Student: The target is a bacterial UPF0033 domain-containing protein: MSHGNTRATPSNQSDQVDVATTPAKTLDLRGTPCPINFVRTKLTLDQMPTGTVLEVWLDPGEPIEQVPDSLSMEGYLLQSLEECAGYFVLRVSHPTSMPA

The starting antibody Fv, numbered sequentially along each chain, is: VH: QVQLVQSGAEVKKPGASVKVSCKASGYTFTDYYIHWVRQAPGQGLEWMGYIYPKKGSTKYNEKFKGKATMTSDTSASTAYMELSSLRSDDTAVYYCARPGDESWAFAYWGQGTTVTVSS VL: DIVMTQSPSTLSASVGDRVTITCKASQSVSKFLAWYQQKPGKAPKLLISDASTLQSGVPSRFSGSGSGTEFTLTISSLQPDDFATYFCQQTYLLPFTFGQGTKLEIK

The predicted pose of the binder on its target:
Amino acid sequence: MSHGNTRATPSNQSDQVDVATTPAKTLDLRGTPCPINFVRTKLTLDQMPTGTVLEVWLDPGEPIEQVPDSLSMEGYLLQSLEECAGYFVLRVSHPTSMPA
Amino acid sequence: QVQLVQSGAEVKKPGASVKVSCKASGYTFTDYYIHWVRQAPGQGLEWMGYIYPKKGSTKYNEKFKGKATMTSDTSASTAYMELSSLRSDDTAVYYCARPGDESWAFAYWGQGTTVTVSS
Amino acid sequence: DIVMTQSPSTLSASVGDRVTITCKASQSVSKFLAWYQQKPGKAPKLLISDASTLQSGVPSRFSGSGSGTEFTLTISSLQPDDFATYFCQQTYLLPFTFGQGTKLEIK
């Protein structure tokens, strides 16, 4: 599924766009097996400014079953998870609000 | 000691706005998300959204988009939530909350601000 | 959104009883489940995070267990201070969501 945004007719309420819902970067990990998909996600997040959102595209099966759980165990904040045709879109934030 | 102190109770008429404050102390304000939670009378708890003060970034529960606006003033270590176009079903207690150090669970809560919308 | 369902809605018990409250998620939340206690007129108080981690200052008679979609809060020997409403909350995926609450009343 494409995440290219063709804006629908905005209302005053829709003009209050969440900063956290606009990803700073997109990482296409379809075809990438576990754990490499998780490692690439974590490395990308660790290089991003704190509080920014990474969008990750993941295959069904093991990737979507394991990558979100692994990120949560590392303290990352799962912003959203959407099913598209044949894959999933995960949005995740860098974990600066839980210092060790 | 981490502490969140909220502004006092408000009584408003339908159509008005209200701005609730949440003053934080005992930690570095910009390092932690501030979440807002609503509780209507005799009801459960609803997550409304958060602000991350370091960036000013926000996330809203879709239910409250257009109703709530979350901001912060880092120089005052204070988060704000403004509710617009108030209706009688906006009557509730509104809490600010902060995650603990090792989870996203809310270890610290403000005392709550009662907003009553009547007439 | 992940729906959290608690049971029972109301529980009557006596001091000294062992009580168990359950929380079911509409989809897996892994271990990322919190329990709160709330007394009338007060903010919720965090008891347990990540399914089983007891918060500092919370009596050891409170314990939590579970993962995935089913979780329990147990009070091993009920004390007078424990009569309150209890909420679970998933902390896995935004929007964070709460159970509808379990009111624990004195029998």

All structures and effects on binding here are computed, not measured.

Tell me plainly whether VH Y52F + VL F32R helps or harms predicted binding.

Tutor: It helps, and becomes the incumbent, our best design so far. VH F52 still lies against target G51 and T96 but loses the hydrogen bond to T96. VL R32 gives up packing against target M73 and gains a hydrogen bond to S72. Neither edit can be credited alone.

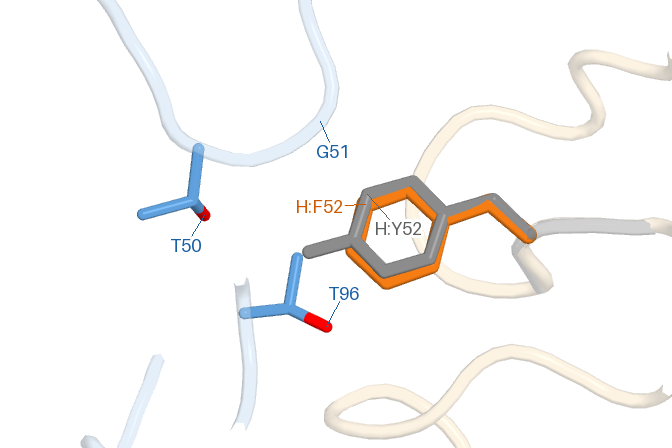
VH Y52F, with the old side chain gray, the new one orange, and target T50, G51 and T96 blue. Throughout, dashed lines are the polar contacts of just the one model drawn; some don't hold up in repeat predictions, and the text doesn't count them.

Student: Should I expect VH G56R + VL R32S + VL Y92V to boost binding?

Tutor: No, expect a steep decline. In the incumbent, VL R32 and Y92 hydrogen-bond to target S72 and D69, respectively. Shorter side chains may not reach that helix, but the variant cannot be placed reliably enough to tell.

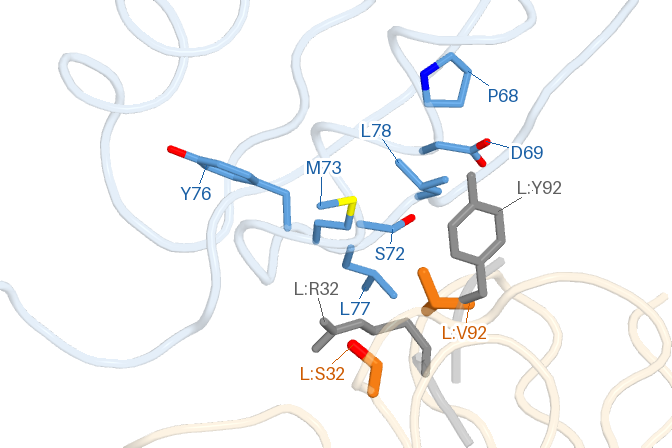
VL Y92V + VL R32S near target D69, S72, M73 and L78.

Student: Would VH Y32H + VH S57R + VL R32W make a stronger or a weaker candidate?

Tutor: Much weaker, the prediction says. This replaces VH Y32, which rests on target S97, and again removes the arginine bonded to target S72. With no dependable pose, the cause stays open.

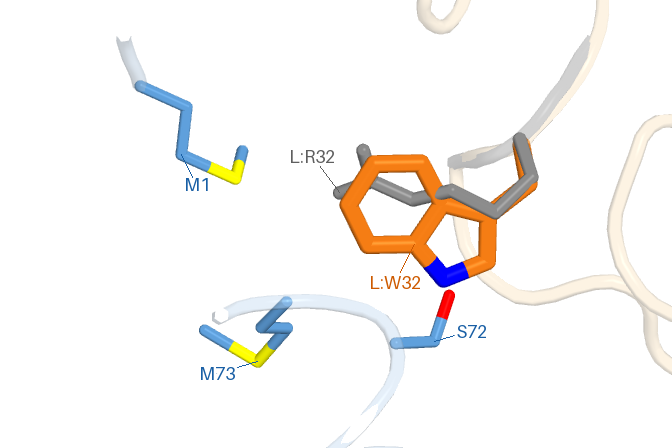
VL R32W, overlaid on the incumbent's pose near target S72 and M73.

Student: Does VH Y32A + VL Y92M help or harm?

Tutor: It harms predicted binding badly. VH A32 no longer reaches target S97. VL M92 packs against target P68, D69 and L78, but loses the S72 contact and the D69 hydrogen bond as the binder shifts. Losing either aromatic ring could matter.

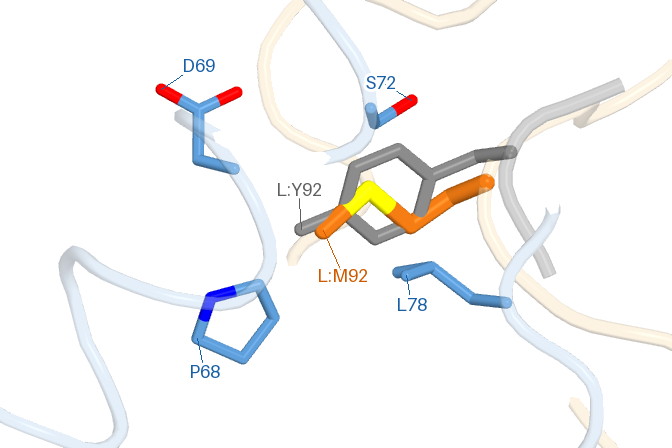
VL Y92M beside target P68, D69, S72 and L78.

Student: Should I expect a boost from VH G56N + VL L94D?

Tutor: No, expect a large drop. VL L94 sits against target L77 and Q79 and forms a backbone hydrogen bond with L78. Aspartate would plausibly be costly to bury against this leucine-bearing strand, though the variant has no trustworthy pose and the VH edit may contribute.

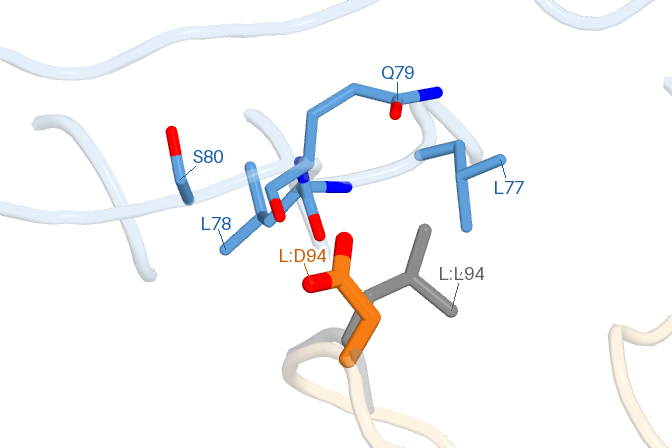
VL L94D, overlaid on the incumbent's pose along target L77 to S80.

Student: Is VH K59Q + VH D101E a stronger or a weaker candidate?

Tutor: Far weaker, as modelled. VH Q59 turns a glancing contact with target Q79 into a hydrogen bond, while VH E101, like the aspartate, only grazes the target loop around S97. These contacts don't explain the decline.

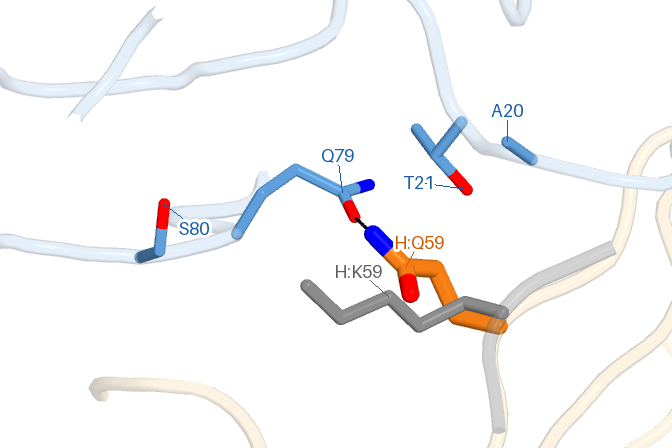
VH K59Q near target A20, T21, Q79 and S80.

Student: Tell me whether VH Y33F + VH D101L + VL Y92T helps or harms.

Tutor: It harms predicted binding greatly. VH Y33, next to target L77, loses its hydroxyl, and VL 92 loses the ring lying across target D69, S72 and L78. Threonine may be too short there, but the new arrangement is uncertain.

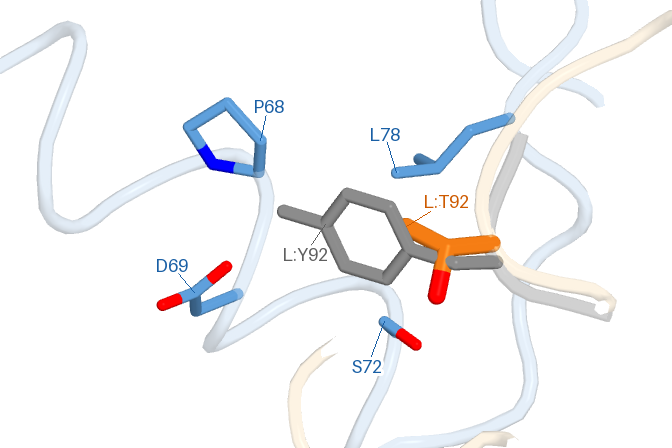
VL Y92T, overlaid on the incumbent's pose near target D69, S72 and L78.

Student: Should VH Y50D + VH F52T + VH E102R boost binding?

Tutor: No, expect little change, so the incumbent stays. VH D50 loses the hydrogen bond to target Q79, VH T52 gives up packing on target G51 and T96, and VH R102 only skims target M98 and P99. The binder shifts, but the contacts don't show why these losses are tolerated.

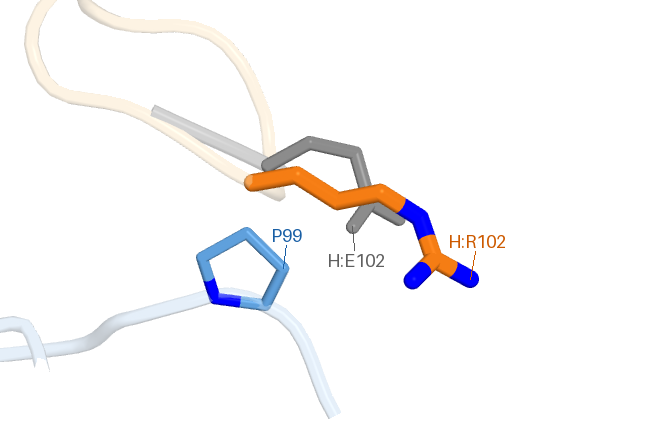
VH E102R near target P99, with the old binder overlaid on the new pose.

Student: Would VH K54Q + VH W104V + VL Y92F be stronger or weaker?

Tutor: Much weaker, by prediction. In CDR-H3, VH W104 hydrogen-bonds to the target's G75 backbone and covers L77, P95 and M98; valine keeps only P95. VL F92 loses the bond to target D69, and the pose moves. I suspect the loss of tryptophan's broad ring and its NH donor, though this step doesn't isolate it.

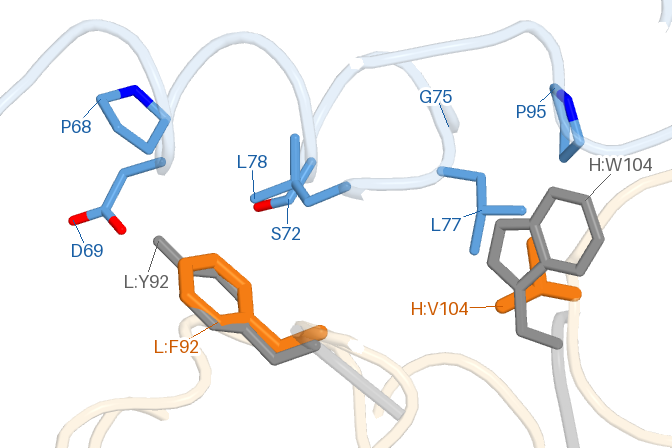
VL Y92F + VH W104V among target D69, S72, G75, L77 and P95.

Student: Does VH F52M + VH D101S + VL Y92F help or harm?

Tutor: It helps predicted binding, and all three edits carry forward. VH M52 keeps the packing on target G51 and T96, and VH S101 remains peripheral. VL F92 cannot hydrogen-bond to target D69, but retains the ring's contacts and adds P68. In the shifted pose, VL S30 bonds to that aspartate instead. So the tyrosine hydroxyl seems dispensable in this setting.

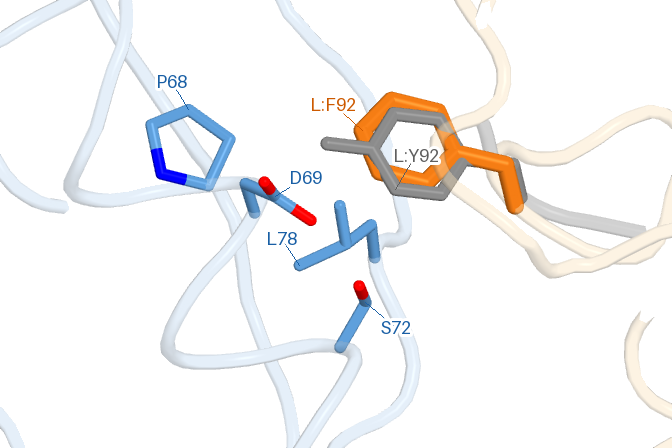
VL Y92F beside target P68, D69, S72 and L78.

Student: Should I expect VH Y50F + VH S57T to boost binding?

Tutor: No, expect a sharp decline. VH F50 stays on target L77 but cannot hydrogen-bond to Q79. VH T57 settles against target V19, while the binder moves and VH Y33 leaves target L77. The missing bond may matter, but the variant containing VH Y50D tolerated its loss, so context probably counts.

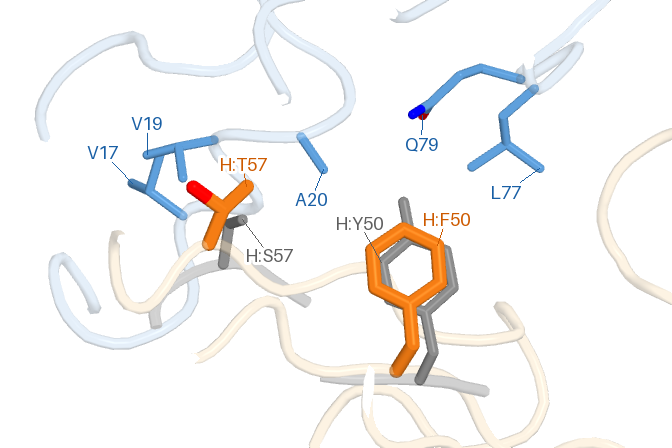
VH Y50F + VH S57T near target V19, L77 and Q79.

Student: Would VH M52Y + VH K55I + VL F92Y be stronger or weaker?

Tutor: Stronger, the prediction suggests, and it becomes the incumbent. VH I55 packs against target G51, where lysine only brushed the loop, and VH Y52 keeps methionine's contacts. The pose shifts: VL Y92 takes the bond to target D69 back from VL S30, and VH K59 bonds to the target's Q79 backbone. A nonpolar side chain may suit VH 55, though its share is unknown.

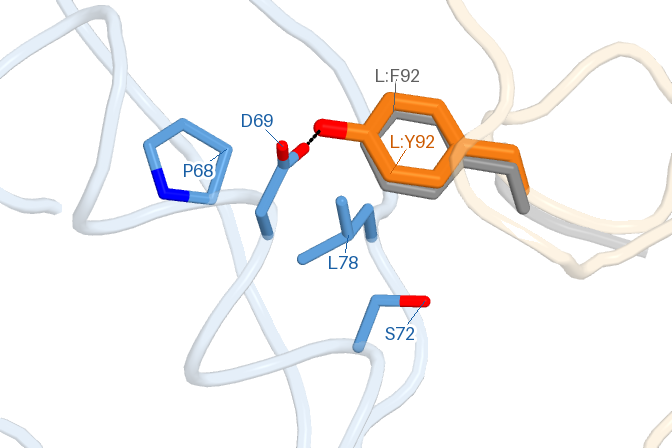
VL F92Y beside target P68, D69, S72 and L78.

Student: Tell me plainly whether VH G56F + VH T58R + VL F96I helps or harms.

Tutor: It harms computed binding severely. Neither VH position makes firm contact before or after. VL I96 loses phenylalanine's packing against target L77, and VH K59 loses its bond as the binder moves. The ring may be needed to cover that leucine, or replacing glycine may strain CDR-H2.

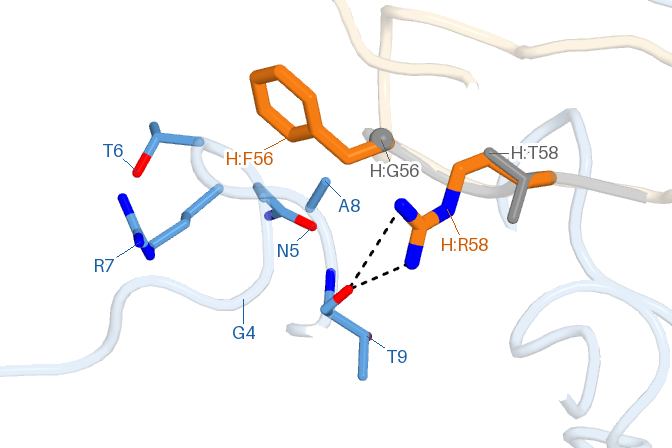
VH T58R + VH G56F with target G4 to T9, the old binder overlaid on the new pose.

Student: Should I expect a boost from VH Y32R + VH Y33D?

Tutor: Yes, a boost is predicted, and both CDR-H1 edits are kept. VH R32 rests on target S97, where tyrosine had only grazed P99. VH D33 trades packing on target L77 and T96 for packing and a hydrogen bond with H94. A carboxylate is a natural partner for histidine, which may help, but the pose also shifts and returns VH Y50 to target L77.

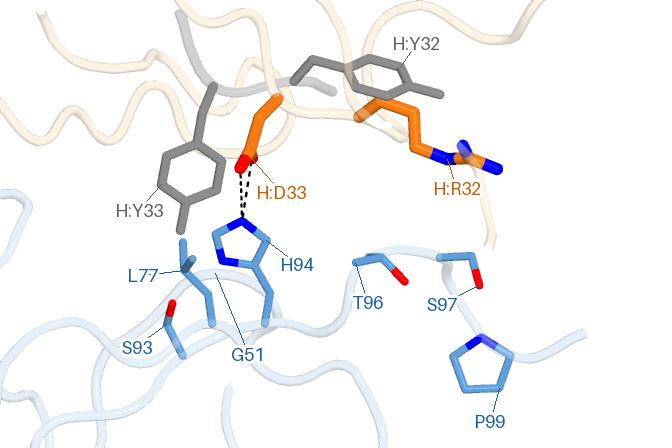
VH Y33D + VH Y32R near target L77, H94, T96 and S97.

Student: Is VH S101E + VL R32K stronger or weaker?

Tutor: Neither; it is predicted to be about equivalent, so the incumbent stands. VH E101 loses serine's backbone hydrogen bonds with target T96 and S97. VL K32 bonds to the target's S72 backbone and adds packing on M73. Lysine seems able to stand in for arginine, although opposing effects could cancel.

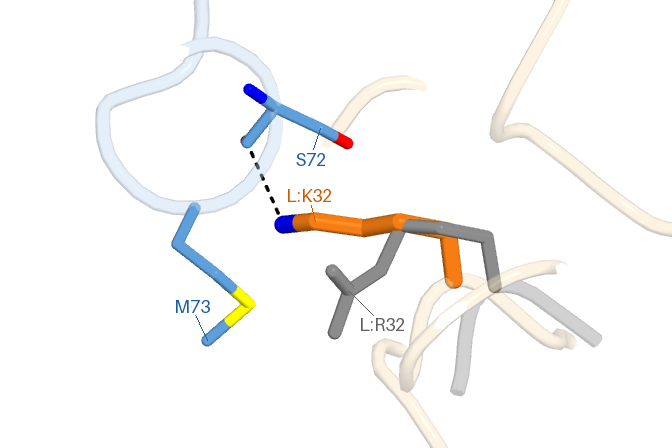
VL R32K beside target S72 and M73.

Student: Which design comes out best overall?

Tutor: The incumbent, predicted to bind far better than the start. It carries VH Y32R + VH Y33D + VH K55I + VH D101S + VL F32R: VH: QVQLVQSGAEVKKPGASVKVSCKASGYTFTDRDIHWVRQAPGQGLEWMGYIYPKIGSTKYNEKFKGKATMTSDTSASTAYMELSSLRSDDTAVYYCARPGSESWAFAYWGQGTTVTVSS VL: DIVMTQSPSTLSASVGDRVTITCKASQSVSKRLAWYQQKPGKAPKLLISDASTLQSGVPSRFSGSGSGTEFTLTISSLQPDDFATYFCQQTYLLPFTFGQGTKLEIK

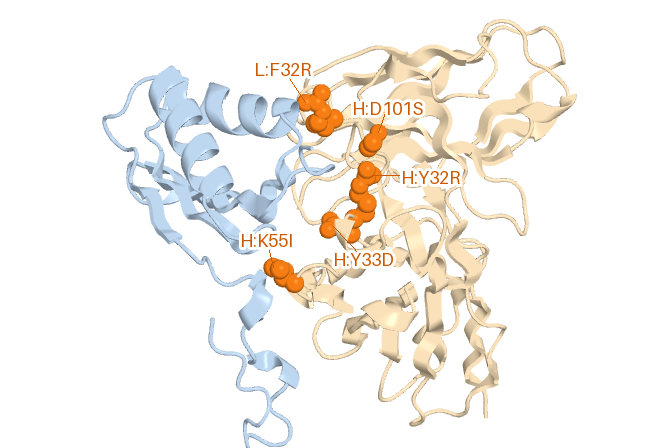
The final complex, with the target pale blue, the binder pale orange and side chains that differ from the start as orange spheres.

Student: What does this target want from a binder?

Tutor: The predictions favor hydrophobic cover over the target's L77 to L81 strand, supplied by VL L93, L94 and F96 with VH Y50 and W104. Those VH aromatics also hydrogen-bond to target Q79 and G75, respectively. At the target's D69 and S72 helix, they favor an aromatic ring at VL 92 and a long, basic donor at VL 32.

Around target H94 to S97, the best design uses arginine at VH 32, aspartate at VH 33 and serine at VH 101. VH I55 and Y52 cover target G51, with VH 52 accepting several side chains.

Because the edits came in groups, the cautions are inferences: avoid shrinking VH W104 or VL F96, putting charge at VL 94, replacing VH G56, or removing the ring at VL 92.